The target is the chromosome-partitioning ATPase Soj from Eubacteriales, possibly a single domain of it.

Target sequence: MLIPVQAQYLPVKGLEQVLQTINKVRRQTNPKLKIDGILLTMVDSRTNYAKEISALLRDTYGLKLKVFDVEIPHSVRAAEISAEGKSIFAHDPKGKVAEAYRELTKEVLKIEKQRQKHKSEQLR

Starting nanobody, numbered sequentially along the chain: QVQLQESGGGLVQAGGSLRLSCAASGITSSDNLMAWYRQTPGKQRERIAIIISENIILYVDSVKGRFTISRDDAKNTMYLQMNSLIPEDTAVYYCNLRDFRERHIDKFWGRGTQVTVSS

In silico complex, binder last:
């Protein structure tokens, strides 16, 4: 399970309630639910605001859960493509958002590989 | 306009305790966090604790386990309980409020309160 968080103060503050809900589901319904990490999204990395939000998220949650190194940048172009029901990989394949998702895929595959390796003696 | 007033500083012997308060007025938004900073002469201000909510609190390592930050939203007052004080805690302590806008952060500071820890 991957948890997207927009690079704004309220989404970062509200993540605590989301995590409490997820932990309740793990205890009561699905103890096999895995959390892959927290993904910061809609990042404008050129701003001090975005840097402060990223640091706040990583300081607050980074010791408890993985926070992905990759951040999904804010893009008006990608938002327009998505609003039209189109794939960013087909219509903006060399754009910064498409590249960020490729990097995210690499991090996710690394996690899945490590889980299988470390848990080879256990069922999923 | 947001105004911040610290109180509770003073002289205390090593091993002692102090409780600092920061009264905030003029707050019109819930999209803020408060923090305690401290500064010794000739050095930059160091952020030592942040309170986002009663359940989201951060400390620097040098004060973990000794200092406790809290906030009473009904009174718009933040507190810092300082226990097991050591001479290295001697500094001017500042209250800080950060108000988050869409792409801008407004920062407000109190005047500071002196804490002196004698051996």
């Amino acid at each position: 399970m991957l948890i997207p968080v927009q690079a704004q103060y309220l989404p970062v503050k509200g993540l605590e309630q989301v995590l409490q809900t997820i932990n309740k589901v793990r205890r009561q319904t699905n103890p096999k639910l895995k959390i892959d990490g927290i993904l910061l999204t809609m990042v404008d990395s050129r701003t001090n605001y975005a840097k402060e939000i990223s640091a706040l998220l990583r300081d607050t949650y980074g010791l408890k859960l993985k926070v992905f190194d990759v951040e999904i940048p804010h893009s008006v172009r990608a938002a327009e493509i998505s609003a039209e029901g189109k794939s960013i990989f087909a219509h903006d394949p060399k754009g910064k958002v498409a590249e960020a998702y490729r990097e995210l895929t690499k991090e996710v595959l690394k996690i899945e590989k490590q889980r299988q390796k470390h848990k080879s003696e256990q069922l999923r | 306009q947001v105004q911040l007033q610290e109180s509770g500083g003073g002289l205390v012997q090593a091993g002692g305790s102090l409780r600092l308060s920061c009264a905030a007025s003029g707050i019109t938004s819930s999209d803020n966090l408060m923090a305690w900073y401290r500064q010794t002469p000739g050095k930059q201000r160091e952020r030592i604790a942040i309170i986002i909510s009663e359940n989201i609190i951060l400390y620097v390592d040098s004060v973990k386990g000794r200092f406790t930050i809290s906030r009473d939203d009904a009174k718009n007052t933040m507190y810092l309980q300082m226990n097991s004080l050591i001479p290295e805690d001697t500094a001017v302590y500042y209250c800080n409020l950060r108000d988050f806008r869409e792409r801008h952060i407004d920062k407000f500071w109190g005047r500071g309160t002196q804490v002196t820890v004698s051996s």

All structures and binding outcomes here are computed predictions, with nothing measured in an experiment.

What does proline in place of Phe100, in the binder's CDR3, do? It is predicted to be very damaging, and the starting design remains the baseline. Phe100 packs against the target's Tyr9, Tyr49 and Ile53, whereas the variant has no reliable placement. Proline probably cannot fill that space, and it also constrains the backbone.

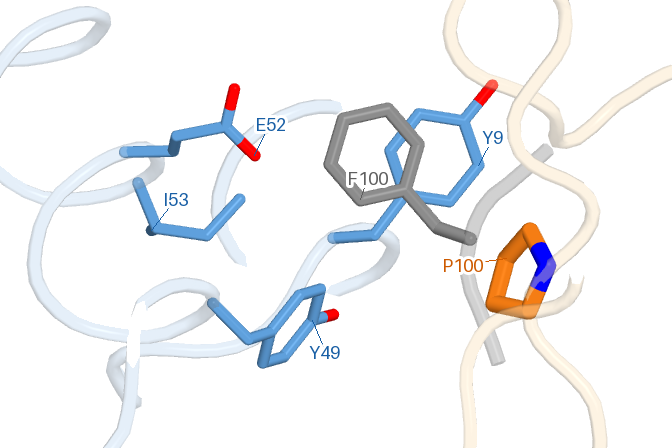
Proline in place of Phe100 near Tyr9, Tyr49 and Ile53, with the old side chain gray, the new one orange and target residues blue. Here and below, any dashes link polar atoms that lie close in one sampled model; only those that persist from model to model count as bonds in the text.

How does histidine in place of Phe100 fare? It comes out far behind in the prediction and is dropped. Again the binder finds no dependable position. Histidine keeps a flat ring, but a smaller, more polar one, which may suit this hydrophobic patch poorly.

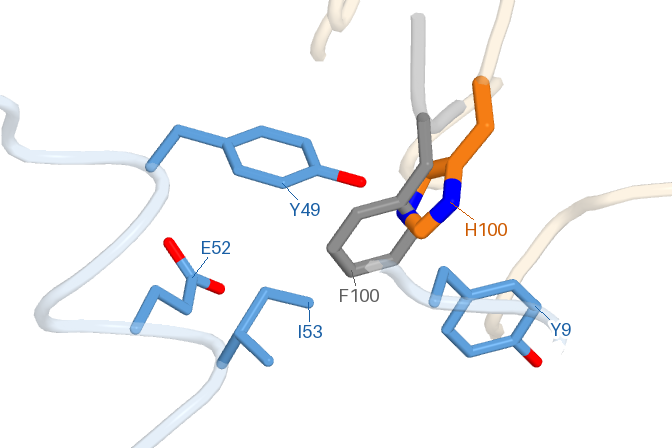
Histidine in place of Phe100, overlaid on the earlier pose, near the target's Tyr9, Tyr49 and Ile53.

What about isoleucine in place of Leu58, in CDR2? This edit comes out ahead in the prediction and enters the baseline. Both side chains rest on the target's Asp59 and Thr60, so the contacts do not explain the gain. Branching closer to the backbone may suit the local structure.

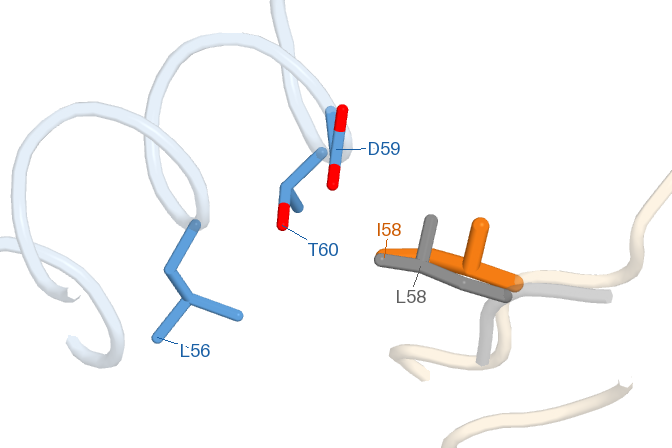
Isoleucine in place of Leu58, beside the target's Leu56, Asp59 and Thr60.

And valine in place of the new Ile58? It is predicted to be tolerated, without a gain, so isoleucine stays. Valine meets the same target residues, Asp59 and Thr60. It shares isoleucine's branching, which suggests that shape matters more here than one extra carbon.

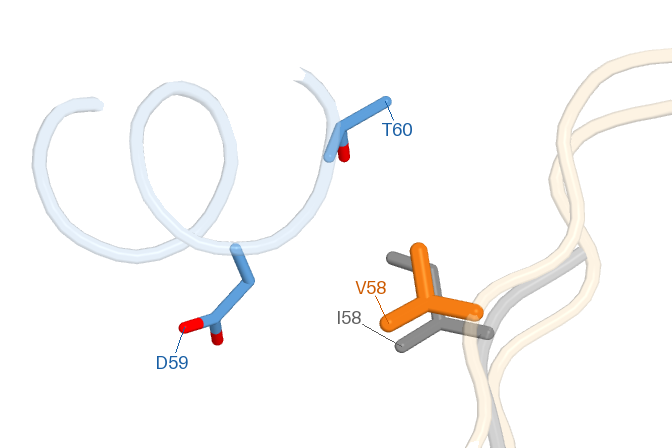
Valine in place of Ile58, beside the target's Asp59 and Thr60.

What happens with tyrosine in place of Phe100, threonine in place of Glu102 and isoleucine in place of Arg103? The prediction puts this CDR3 trio far behind, and it is discarded. In the baseline, Glu102 and Arg103 only graze the target's Tyr49, with Glu102 also brushing Gln8. The variant cannot be placed with confidence. Adding a hydroxyl to the closely packed ring at 100 is a plausible cause, but this step cannot separate the edits.

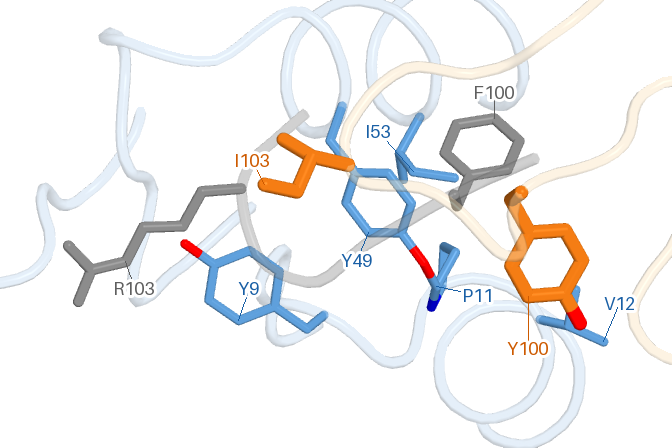
Tyrosine in place of Phe100 and isoleucine in place of Arg103, near the target's Tyr9, Tyr49 and Ile53.

How does CDR1 respond to isoleucine in place of Asp31? The edit is predicted to be highly damaging and is left out. Asp31 lies against the target's Tyr9 and Leu10, but the isoleucine variant has no trustworthy pose. Despite those hydrophobic neighbors, the position may need a polar side chain.

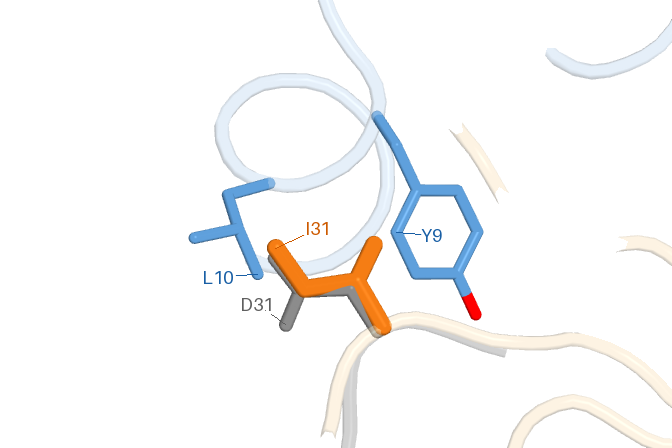
Isoleucine in place of Asp31, overlaid on the earlier pose, near the target's Tyr9 and Leu10.

What comes of asparagine in place of Asp31, phenylalanine in place of Leu33 and phenylalanine in place of Arg103? Together they come out far behind in the prediction, and none is kept. The original residues touch the target at Tyr9 and Leu10, at Leu56, and lightly at Tyr49, respectively. With the variant's placement uncertain, no particular contact or edit can be blamed.

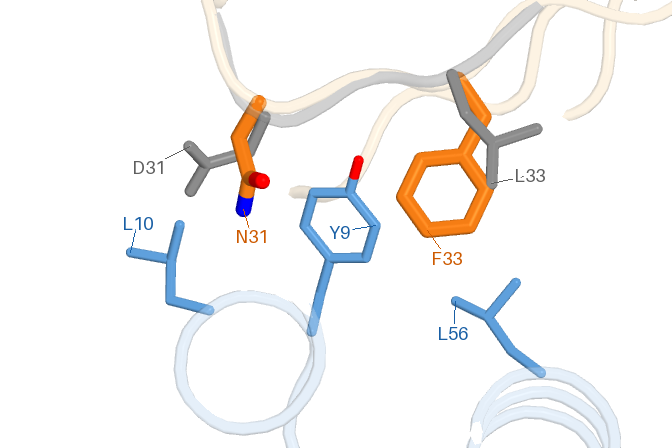
Phenylalanine in place of Leu33 and asparagine in place of Asp31, overlaid on the earlier pose, near the target's Tyr9, Leu10 and Leu56.

Where does methionine in place of Ile52, in CDR2, leave the design? It comes out level in the prediction, so the baseline stands. The flexible methionine keeps isoleucine's packing on the target's Tyr9 and Leu56 while exchanging Lys13 for Thr60, apparently an even trade.

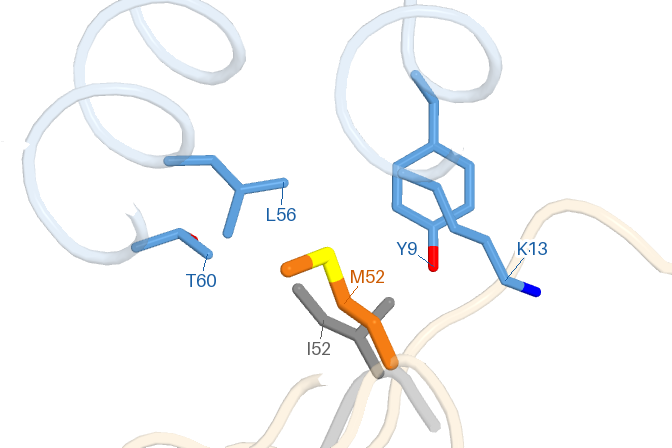
Methionine in place of Ile52, among the target's Tyr9, Lys13, Leu56 and Thr60.

What is the effect of glutamate in place of Asp31? The swap is predicted to be tolerated, though it brings no benefit and is not adopted. Glutamate preserves both the charge and the packing on the target's Tyr9 and Leu10, so there seems to be room for a longer polar side chain.

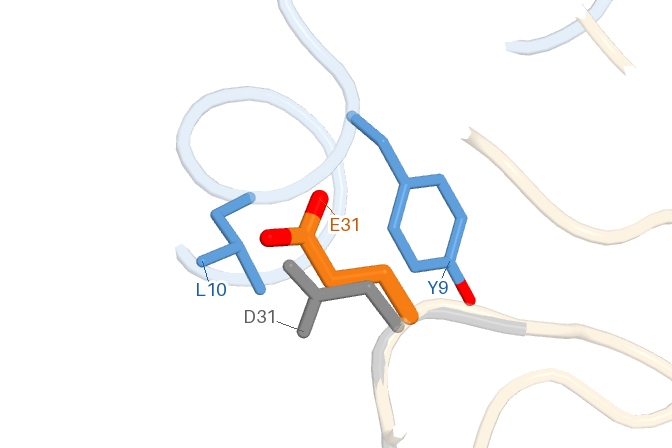
Glutamate in place of Asp31, beside the target's Tyr9 and Leu10.

How do tyrosine in place of Leu33, methionine in place of Ile52 and lysine in place of Asn55 do together? They are predicted to be advantageous, and all three join the baseline. Tyr33 retains the contact with the target's Leu56 and adds Tyr9, which the binder's Asp31 stops packing against. Met52 sits on the target's Tyr9, Leu56 and Thr60, and makes a backbone hydrogen bond to Lys13. Lys55 skims the target's Glu16 and Gln20, where asparagine had no steady contact. The larger ring at 33 may help, but the credit belongs to the combination, and methionine alone made no difference.

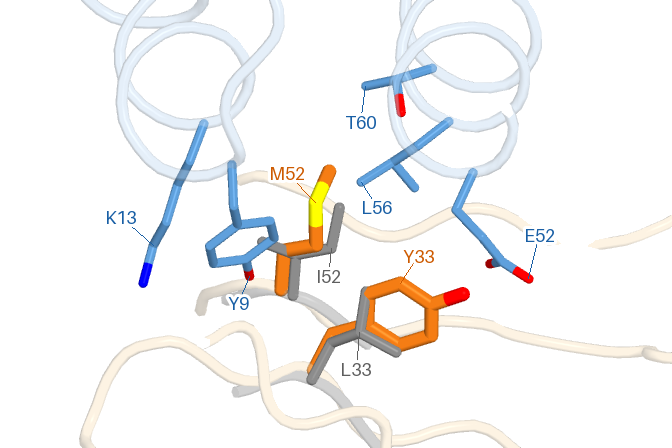
Methionine in place of Ile52 and tyrosine in place of Leu33, near the target's Tyr9, Lys13, Glu52, Leu56 and Thr60.

What follows from glutamine in place of Ser53, in CDR2? The design falls far behind in the prediction, and serine stays. Ser53 makes only glancing contact with the target's Lys13, yet replacing it leaves no convincing pose. A larger side chain may crowd this spot or disturb the loop.

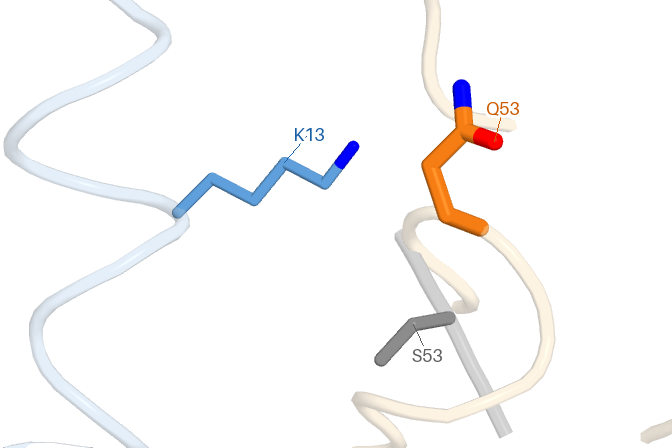
Glutamine in place of Ser53, near the target's Lys13.

What does leucine in place of Ile105 bring to CDR3? It finishes even in the prediction and is not carried forward. Leucine adds the target's Asn48 to the existing contacts with Tyr49 and Glu52. The target's Glu52 gains a hydrogen bond from the binder's Tyr33 and packing from Phe100, but loses a salt bridge with Lys107. The binder's Met52 also shifts its packing from Thr60 to Lys13. These changes seem to cancel.

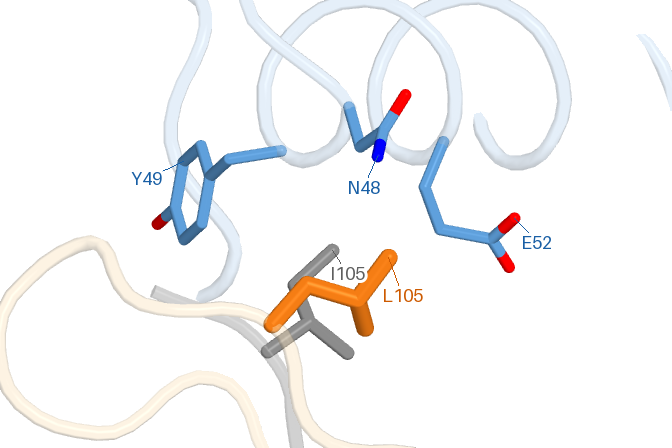
Leucine in place of Ile105, beside the target's Asn48, Tyr49 and Glu52.

What about tyrosine in place of Ile50, in CDR2? The prediction puts it ahead, and it becomes part of the baseline. Isoleucine scarcely reaches the target's Leu56, while tyrosine packs against it and hydrogen-bonds to Thr60, including its backbone. A long ring with a polar tip probably suits this pairing of hydrophobic and polar neighbors. Elsewhere, the binder's Asp31 regains Tyr9, Met52 trades packing on Thr60 for Lys13, and Ile58 loses Asp59.

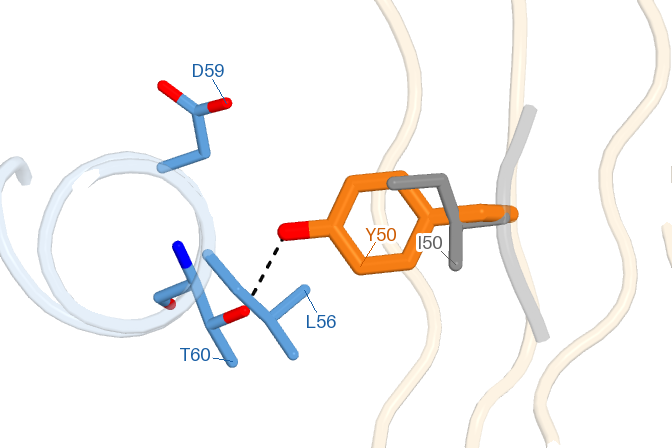
Tyrosine in place of Ile50, beside the target's Leu56, Asp59 and Thr60.

What results from asparagine in place of Asp31, lysine in place of Arg103 and methionine in place of Ile105? The set is predicted to be tolerated, and the baseline is unchanged. Asn31 keeps the target's Tyr9 and Leu10, Met105 keeps Tyr49 and Glu52, and Lys103 brushes Gln8 as well as Tyr49. The target's Glu52 again swaps its salt bridge with Lys107 for contacts with Tyr33 and Phe100. Position 31 appears not to need a charge.

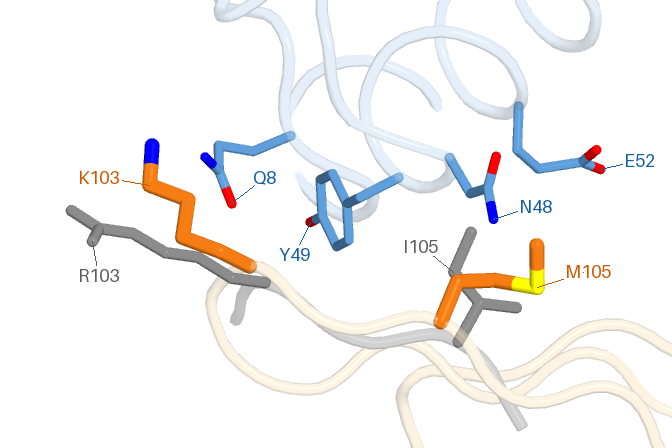
Methionine in place of Ile105 and lysine in place of Arg103, near the target's Gln8, Asn48, Tyr49 and Glu52.

How does tyrosine in place of Arg98, in CDR3, turn out? It comes out about even in the prediction, and arginine is retained. A salt bridge with the target's Glu52 gives way to a faint touch, at no evident cost. The binder's Lys107 also pairs with that glutamate, which may make Arg98 dispensable.

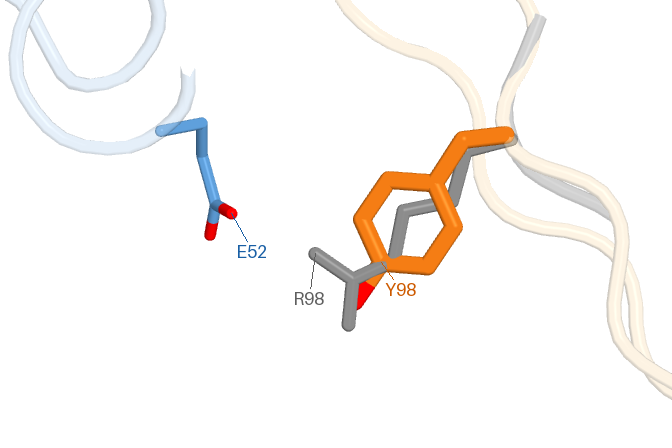
Tyrosine in place of Arg98, near the target's Glu52.

And tyrosine in place of Arg101, in the same loop? This edit is predicted to be neutral and is set aside. Arginine only just reaches the target's Tyr49, and tyrosine makes no lasting contact, so the position probably contributes little.

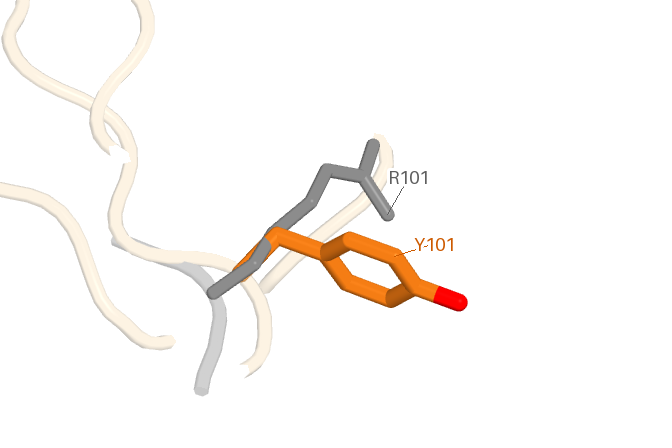
Tyrosine in place of Arg101, with no target residue close enough to be drawn.

What happens with leucine in place of Asn32, phenylalanine in place of Tyr33 and tyrosine in place of Ser53? The combination is predicted to be severely damaging and is not kept. Position 32 loses its backbone hydrogen bond to the target's Tyr9, and position 33 loses its packing there, keeping only Leu56. Tyr53 now packs on the target's Lys13. That lysine gains a salt bridge with the binder's Asp31 but loses its packing and hydrogen bond with Met52, while Asp31 leaves Leu10. The weakened hold on Tyr9 and the rearrangement around Lys13 may both matter, though no edit is isolated.

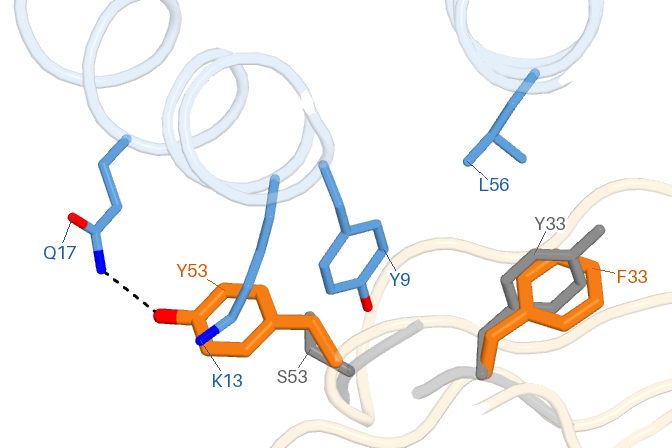
Phenylalanine in place of Tyr33 and tyrosine in place of Ser53, near the target's Tyr9, Lys13, Gln17 and Leu56.

The best design overall carries Tyr33, Tyr50, Met52, Lys55 and Ile58. It comes out far ahead of the start in the prediction, with moderate confidence in its modelled interface.

Final sequence: QVQLQESGGGLVQAGGSLRLSCAASGITSSDNYMAWYRQTPGKQRERIAYIMSEKIIIYVDSVKGRFTISRDDAKNTMYLQMNSLIPEDTAVYYCNLRDFRERHIDKFWGRGTQVTVSS

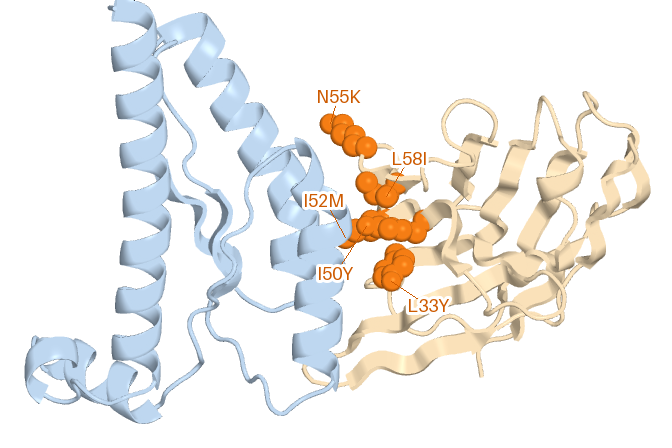
The final complex, with the target pale blue, the binder pale orange and the side chains that differ from the start as orange spheres.

So what does this target want from a binder? The predictions favor hydrophobic and aromatic packing on its largely helical face. The binder's Phe100 covers Tyr9, Tyr49 and Ile53, while Tyr33 and Met52 span Tyr9 and Leu56. At binder position 50 they favor tyrosine, which packs on Leu56 and hydrogen-bonds to Thr60. They also favor isoleucine or valine at 58, a polar residue at 31 and a medium-sized hydrophobic one at 105.

Around this core, the binder's Asn32 makes a backbone hydrogen bond to Tyr9, Ile56 rests on Lys13 and Glu16, and Arg47 pairs with Asp59. Arg98 and Lys107 pair with the target's Glu52, though either bridge can be lost with little predicted change.

The predictions argue against replacing Phe100, putting isoleucine at 31 or enlarging Ser53. Phenylalanine at 33 also deserves caution, although it appears only alongside other edits.